Client: The target is a DUF3467 domain-containing protein from Pseudomonadota, or possibly one domain of it: MTDSKTDQTEEPRAPRTPQGTVSPGQVKFNTDQLKSTYCNVCNGSSTREEVVINFGVNENWDMGGKKLEVDLHHRIVMSPFAAKRLRDMINRLIDEHETRYGKLEG

The starting minibinder is: GTLEEDVLRALGPGASEEARAYVRALVAVSNEVIAEIEAEGDPGVRANMMSVLLQVIHNHLGKVSNEAYRVFKRRVEEILQ

The two are predicted to dock like this:
Amino acid sequence: MTDSKTDQTEEPRAPRTPQGTVSPGQVKFNTDQLKSTYCNVCNGSSTREEVVINFGVNENWDMGGKKLEVDLHHRIVMSPFAAKRLRDMINRLIDEHETRYGKLEG
Amino acid sequence: GTLEEDVLRALGPGASEEARAYVRALVAVSNEVIAEIEAEGDPGVRANMMSVLLQVIHNHLGKVSNEAYRVFKRRVEEILQ
């Protein structure tokens, strides 16, 4: 549907809600508690019951540095099923990125 | 060849001496981490350590040369199997 509105029209897509109608079954996202944090390093582990992903950043390093340091600042614990769906979503986002901007190394 | 030699070669002859010195130092500190990974007996812990090393080196080396990072990754994977 649309991304919004149906009786709506093929206009340029700006960040806005096309209409205020609420449909049955529509998913609503509440973002009052949403926080933004940068990361460029992660590690993780899993058991039968849980997948754990730790997110963080590598410290700045220069030629005088004696070690490579990573600060892990967030841990997300999820079911293996949720992790599988996260994997699929990330794959789609990266596929779209590479289509627009070229292949990523890594 | 050594990891250092292979990565510097991938950097190419046009790289400045500053870039070469930076890469040489980065590989040197990486060799300490590689030695720690080689000493680790738990395969799961080794895989996690290698994943983090590759991510961190990508963040630093990839900004200098994508090819040097590709060589680094390939060689580290060969070394650590």

Consultant: All structures and binding effects here are computed, not measured, and may be mistaken.

Client: The first candidate is A25→M + V33→R + H58→Q + N59→R. In the binder, A25 rests against target W61 and M63, V33 grazes L68, H58 touches E105, and N59 hydrogen-bonds to the N40 backbone and target N58. What happens?

Consultant: It ranks far worse, and no reliable pose emerges. Larger side chains may crowd the interface, but the blame cannot be assigned to any one substitution. The starting design remains the current lead.

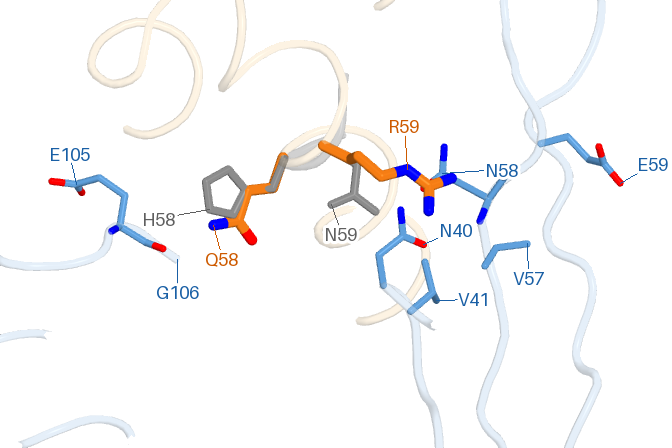
N59→R and H58→Q overlaid on the earlier pose near target N40, N58 and E105, with old side chains gray, new ones orange and target residues blue. In every panel, a dashed line is a polar contact in that particular model; the text goes by what most predictions agree on, which may be fewer bonds.

Client: What about N31→L? Binder N31, in helix 2, has no lasting contact with the target.

Consultant: Computed binding is about the same, so the substitution is not kept. Leucine finds no steady partner either, which probably explains the indifference.

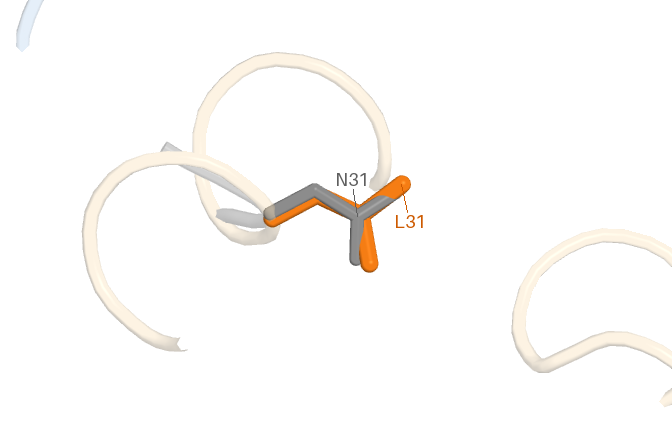
N31→L, with no target residue near enough to show.

Client: And Y22→R? That helix 2 tyrosine lies against target W61 and M63.

Consultant: This one is inferior by the score. Arginine keeps M63 but loses W61, suggesting that an aromatic ring suits this hydrophobic loop better than a flexible, charged chain. Other contacts shift too: binder V33 gains packing on target L68, for example, while binder N59 loses its hold on target N58.

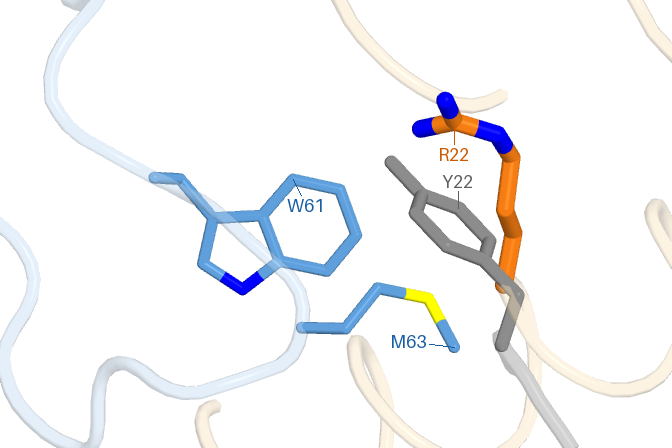
Y22→R beside target W61 and M63.

Client: In helix 3, binder Q55 packs against target V41 and hydrogen-bonds to the C42 backbone. How does Q55→S fare?

Consultant: It ranks worse. Serine still touches V41 but is apparently too short to reach the backbone of that strand. Binder N59 also loses its bond to the target's N40 backbone, and new contacts from binder V52 and Y69 do not seem to compensate.

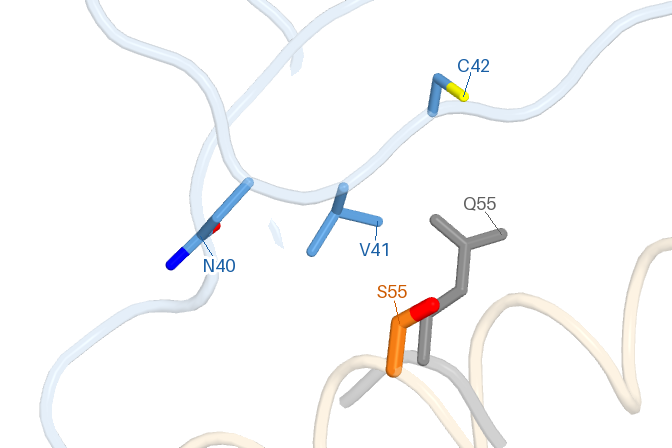
Q55→S beside target N40, V41 and C42.

Client: What does H60→L do? Binder H60 hydrogen-bonds to target N58 and leans on W61.

Consultant: Computed binding goes up, and this becomes the current lead. Leucine keeps the W61 contact without the hydrogen bond, and binder N59 stops packing on target N58. A nonpolar side chain beside tryptophan may be worth more than a polar bond, which must pay for the water it displaces.

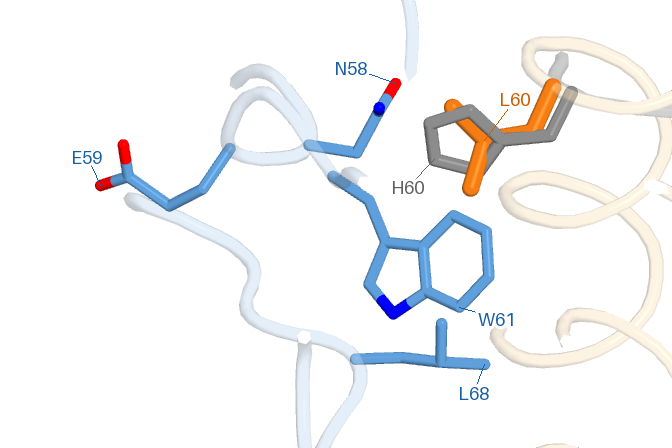
H60→L among target N58, W61 and L68.

Client: Binder N48, in helix 3, hydrogen-bonds to the backbone of target G44. What comes of N48→S?

Consultant: The ranking is essentially unchanged, and the current lead stays. Serine gives up the bond and only brushes target N43, so that bond probably contributes little.

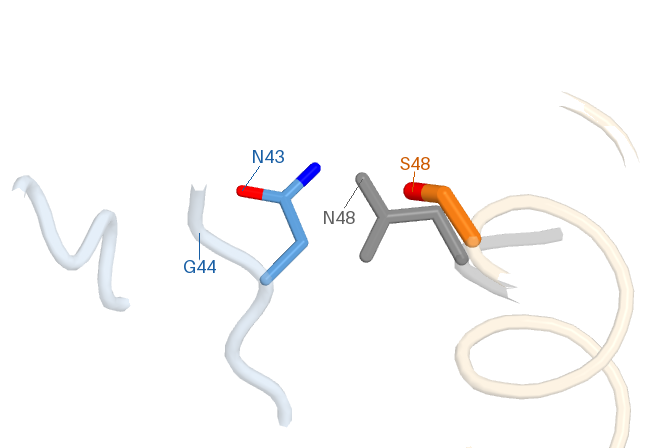
N48→S near target N43 and G44.

Client: Consider L53→S + I57→H + L60→V + R70→N. Binder L53 and I57 skim target L68, L60 sits against W61, and R70 forms a salt bridge with E105.

Consultant: The candidate is far inferior by the score, with no dependable pose. Making two hydrophobic positions in helix 3 polar could unsettle the binder's own fold, though the effects of these substitutions cannot be separated.

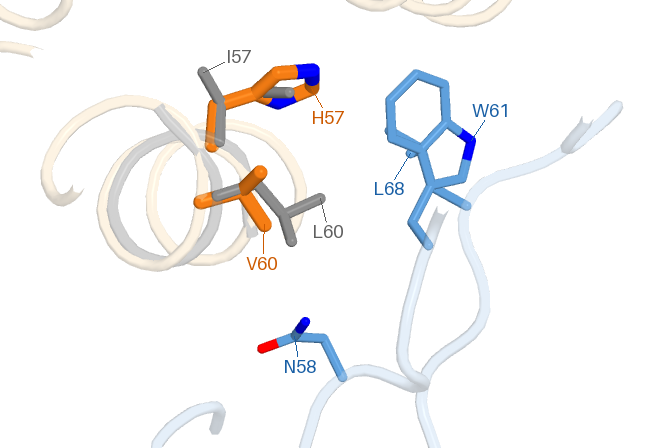
L60→V and I57→H overlaid on the earlier pose near target N58, W61 and L68.

Client: What about R70→L alone? The binder's helix 4 arginine both packs against and salt-bridges to target E105.

Consultant: It ranks better and takes over as the current lead, on top of H60→L. Leucine still lies against E105, and binder N66 gains a hydrogen bond to that residue's backbone. An exposed salt bridge near a chain end may be worth less than compact packing with a backbone bond alongside.

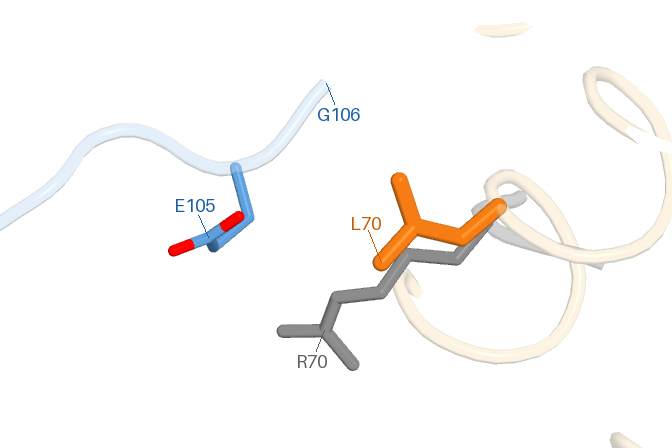
R70→L beside target E105 and G106.

Client: How about M50→K? Binder M50, in helix 3, makes no consistent target contact.

Consultant: It is level by the score and is set aside. Lysine also stays clear of the interface, so the added charge seems to matter little.

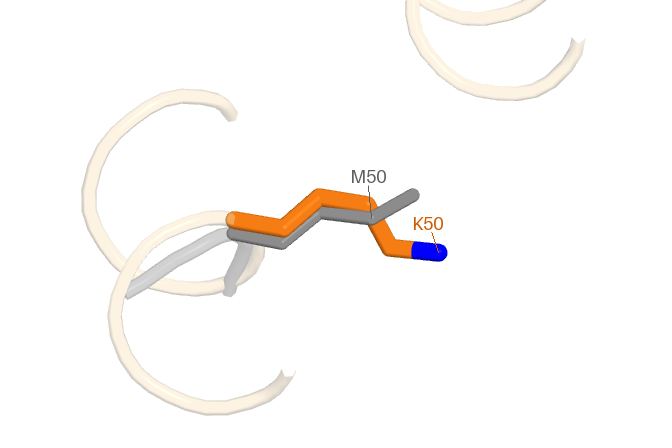
M50→K, with no target residue close enough to draw.

Client: And A35→E, where the binder's helix 2 alanine has no regular partner on the target?

Consultant: Computed binding holds about steady, leaving the current lead in place. Glutamate picks up no lasting contact, so this position likely tolerates a charge without profiting from it.

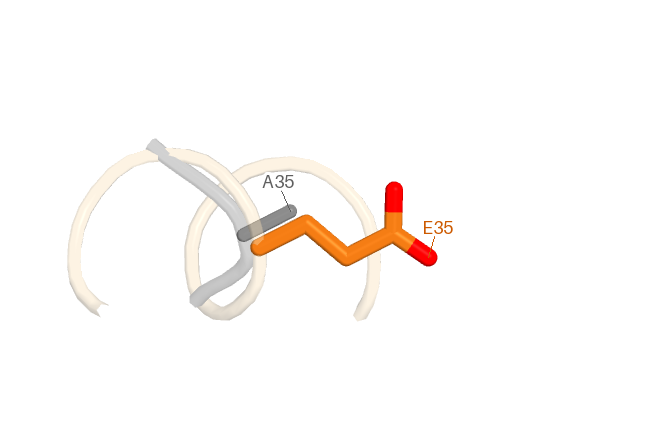
A35→E, with no target residue in drawing range.

Client: Binder N59 packs on target N40 and hydrogen-bonds to its backbone and to target N58. What does N59→E give?

Consultant: Computed binding goes down. Glutamate touches and hydrogen-bonds to N40, but the bonds to its backbone and to N58 disappear. Asparagine's amide can both donate and accept hydrogen bonds, whereas a carboxylate only accepts, which probably suits this site less well.

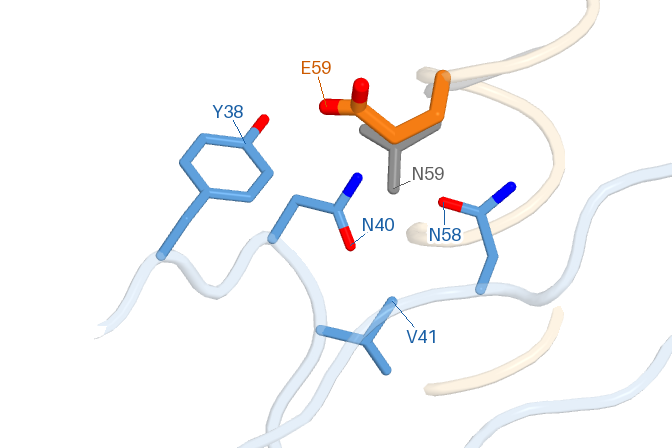
N59→E near target N40, V41 and N58.

Client: Then N59→D, replacing the same link between target N40 and N58 with an acid of similar size?

Consultant: That ranks worse than the current lead. Aspartate bonds to and packs on target N58 but lets go of N40. Since the length is preserved, the missing donor or the added charge is the likelier cause.

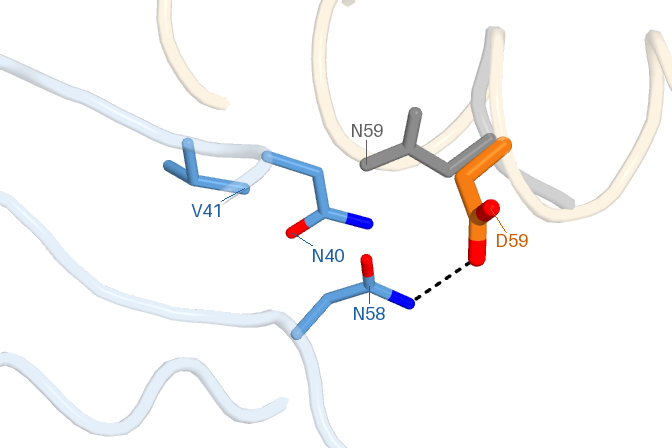
N59→D near target N40, V41 and N58.

Client: Next is A35→E + A47→R + N48→S + L60→I. Binder A35 and A47 have no steady contacts, N48 bonds to the target's G44 backbone, and L60 rests on W61.

Consultant: This candidate is superior by the score, and all its substitutions pass into the current lead. I60 stays on W61, S48 grazes target N43, and E35 and R47 form no lasting contacts. A35→E and N48→S are each neutral alone, so isoleucine's shape or the new arginine may help, but neither is isolated and the contacts do not explain the gain.

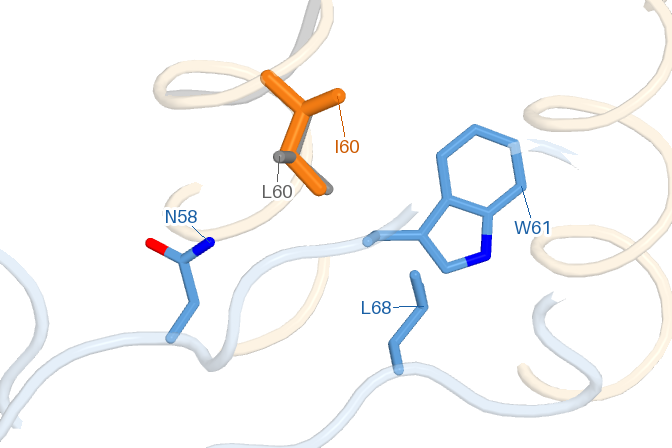
L60→I among target N58, W61 and L68.

Client: What of E32→D + S48→N + H58→Q + L70→R? Binder E32 has no steady partner, S48 brushes target N43, H58 now touches G106, and L70 packs on E105.

Consultant: It ranks worse. R70 restores the salt bridge and Q58 bonds to the target's E105 backbone, but binder N66 loses its own bond there. D32 stays out of contact and N48 grazes target G44. The result fits the earlier preference for leucine at binder position 70, although the other substitutions may contribute.

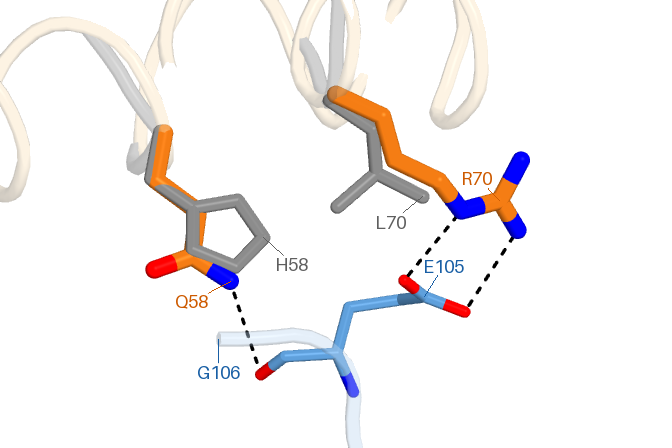
H58→Q and L70→R beside target E105 and G106.

Client: How does A25→H + H58→Y + N59→E + N66→H do? Binder A25 sits against target W61 and M63, H58 touches G106, N59 bonds to N40 and N58, and N66 bonds to the E105 backbone.

Consultant: Computed binding goes down sharply. H25 keeps its packing and adds bonds to the backbones of target M63 and G65, and H66 retains the E105 bond. However, Y58 has no stable contact and E59 holds only N40. N59→E is unfavorable alone, so it plausibly accounts for part of the drop.

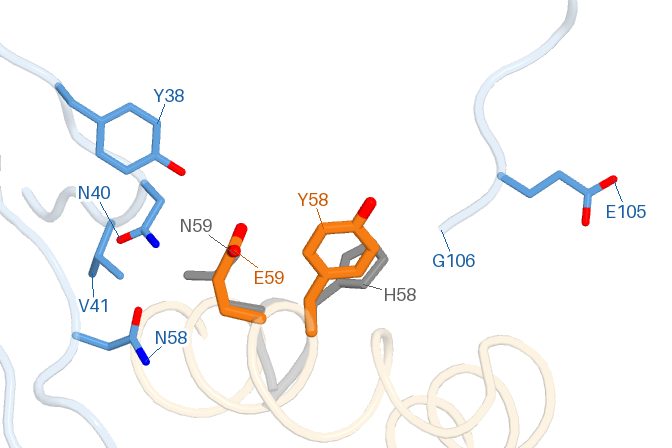
N59→E and H58→Y near target N40, N58, E105 and G106.

Client: Binder Y69, in helix 4, only just reaches target G106. What happens with Y69→L?

Consultant: By the score it is inferior. Leucine has no steady target contact, and both binder N66 and L70 lose their hold on target E105. The tyrosine may help position the target's tail or helix 4 itself, despite touching so little.

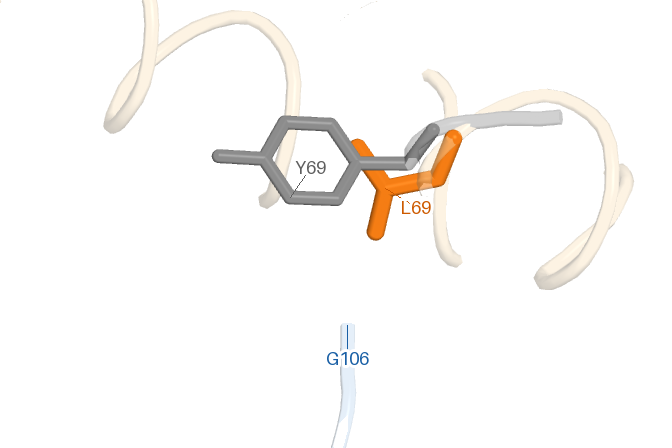
Y69→L near target G106.

Client: What about N59→D in the current lead? Here binder N59 packs on target N40 and bonds to its side chain and backbone, as well as to N58.

Consultant: The candidate ranks worse. Aspartate hydrogen-bonds to both target asparagines and packs on N58, yet lacks the bond to the N40 backbone. Every acid tried here loses that bond, which suggests it needs the amide's donor.

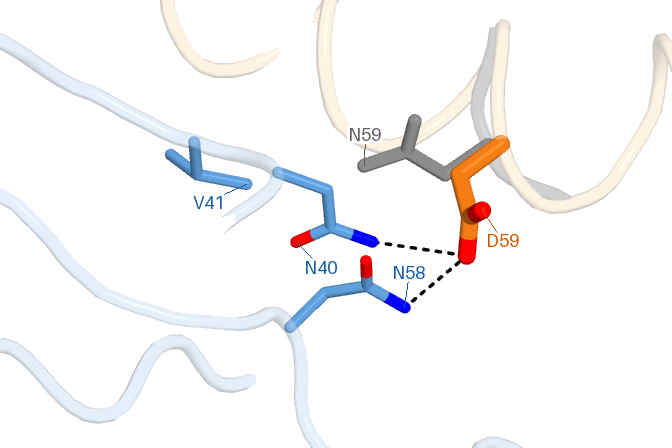
N59→D in this later design, near target N40, V41 and N58.

Client: Take E38→K + R47→A + I60→H + L70→R. Binder E38 and R47 have no lasting contacts, while I60 packs on target W61 and L70 on E105.

Consultant: It is far inferior by the score. H60 regains its bond to target N58 and R70 its salt bridge, while binder N59 loses a bond to target N40 and N66 its bond to the E105 backbone. K38 and A47 make no steady contact. Returning to histidine and arginine, whose replacements each help alone, probably explains much of the decline.

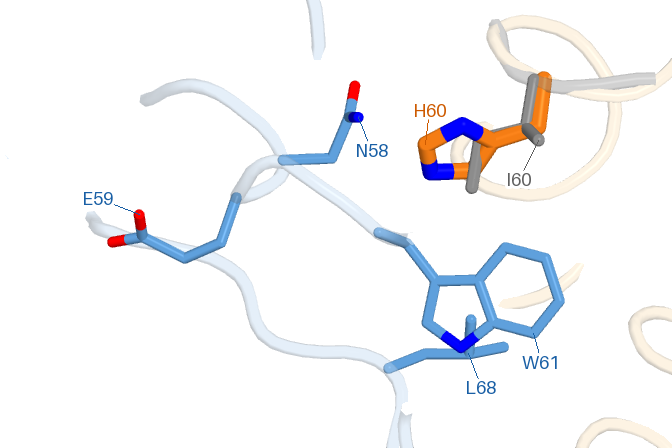
I60→H among target N58, W61 and L68.

Client: And L26→I + V52→L + V56→I + L70→F? Binder L26 touches target W61, V52 skims V41, C42, N43 and V70, V56 packs on N58 and L68, and L70 lies against E105.

Consultant: Computed binding goes down a long way, so the current lead stands. Most contacts persist, and I56 even reaches target V70, but L52 no longer grazes N43 and binder N66 loses its bond to the target's E105 backbone. Extra bulk or altered branching may disturb a close fit, though the contacts do not fully explain so large a fall.

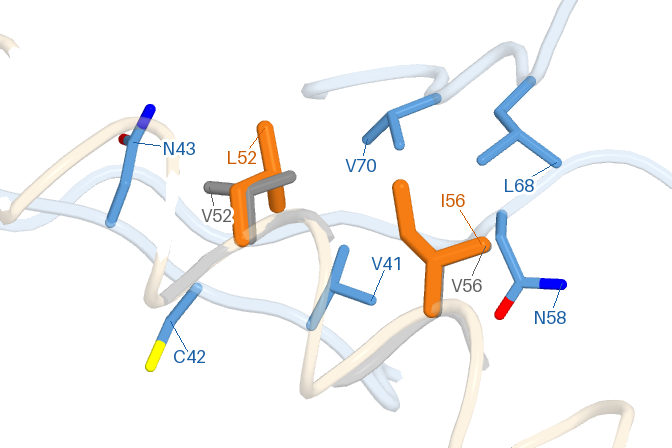
V56→I and V52→L near target V41, C42, N43, N58, L68 and V70.

Client: Which design is best overall?

Consultant: The one carrying A35→E + A47→R + N48→S + H60→I + R70→L. It ranks far better than the start, and its interface is predicted with confidence. Its sequence is: GTLEEDVLRALGPGASEEARAYVRALVAVSNEVIEEIEAEGDPGVRRSMMSVLLQVIHNILGKVSNEAYLVFKRRVEEILQ

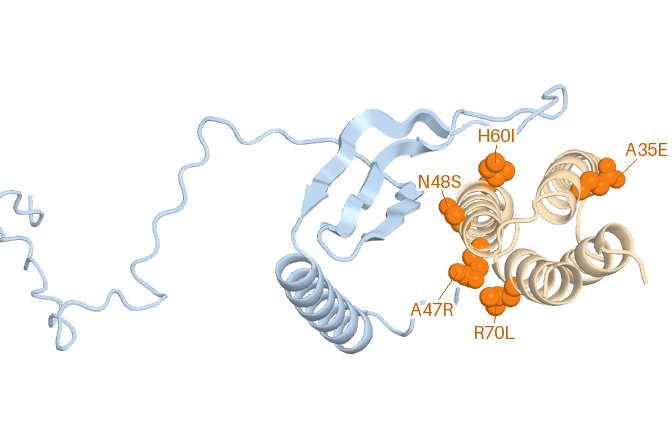
The final complex, with the target pale blue, the binder pale orange and side chains that differ from the start as orange spheres.

Client: So what does this target want from a binder?

Consultant: The predictions favor hydrophobic cover for the target loop around W61, M63 and L68, supplied by binder Y22, A25, L26, V29, V56 and I60. Tyrosine is preferred to arginine at 22, and leucine or isoleucine to histidine at 60.

Along the target's strands, they favor neutral amides that reach the backbone: binder Q55 for target C42, and binder N59 for target N40, with a further bond to N58. At the target's tail, they favor binder L70 against E105, N66 bonding to its backbone, and Y69 retained nearby, while binder H58 rests on G106.

They argue against shortening binder Q55 to serine, placing an acid at 59, or restoring the salt bridge at 70. Enlarging several interface residues together, or making helix 3's hydrophobic positions polar, also looks risky, though that evidence comes only from combined substitutions. Binder positions 31, 35, 48 and 50 accept the single changes tried with little effect on predicted binding.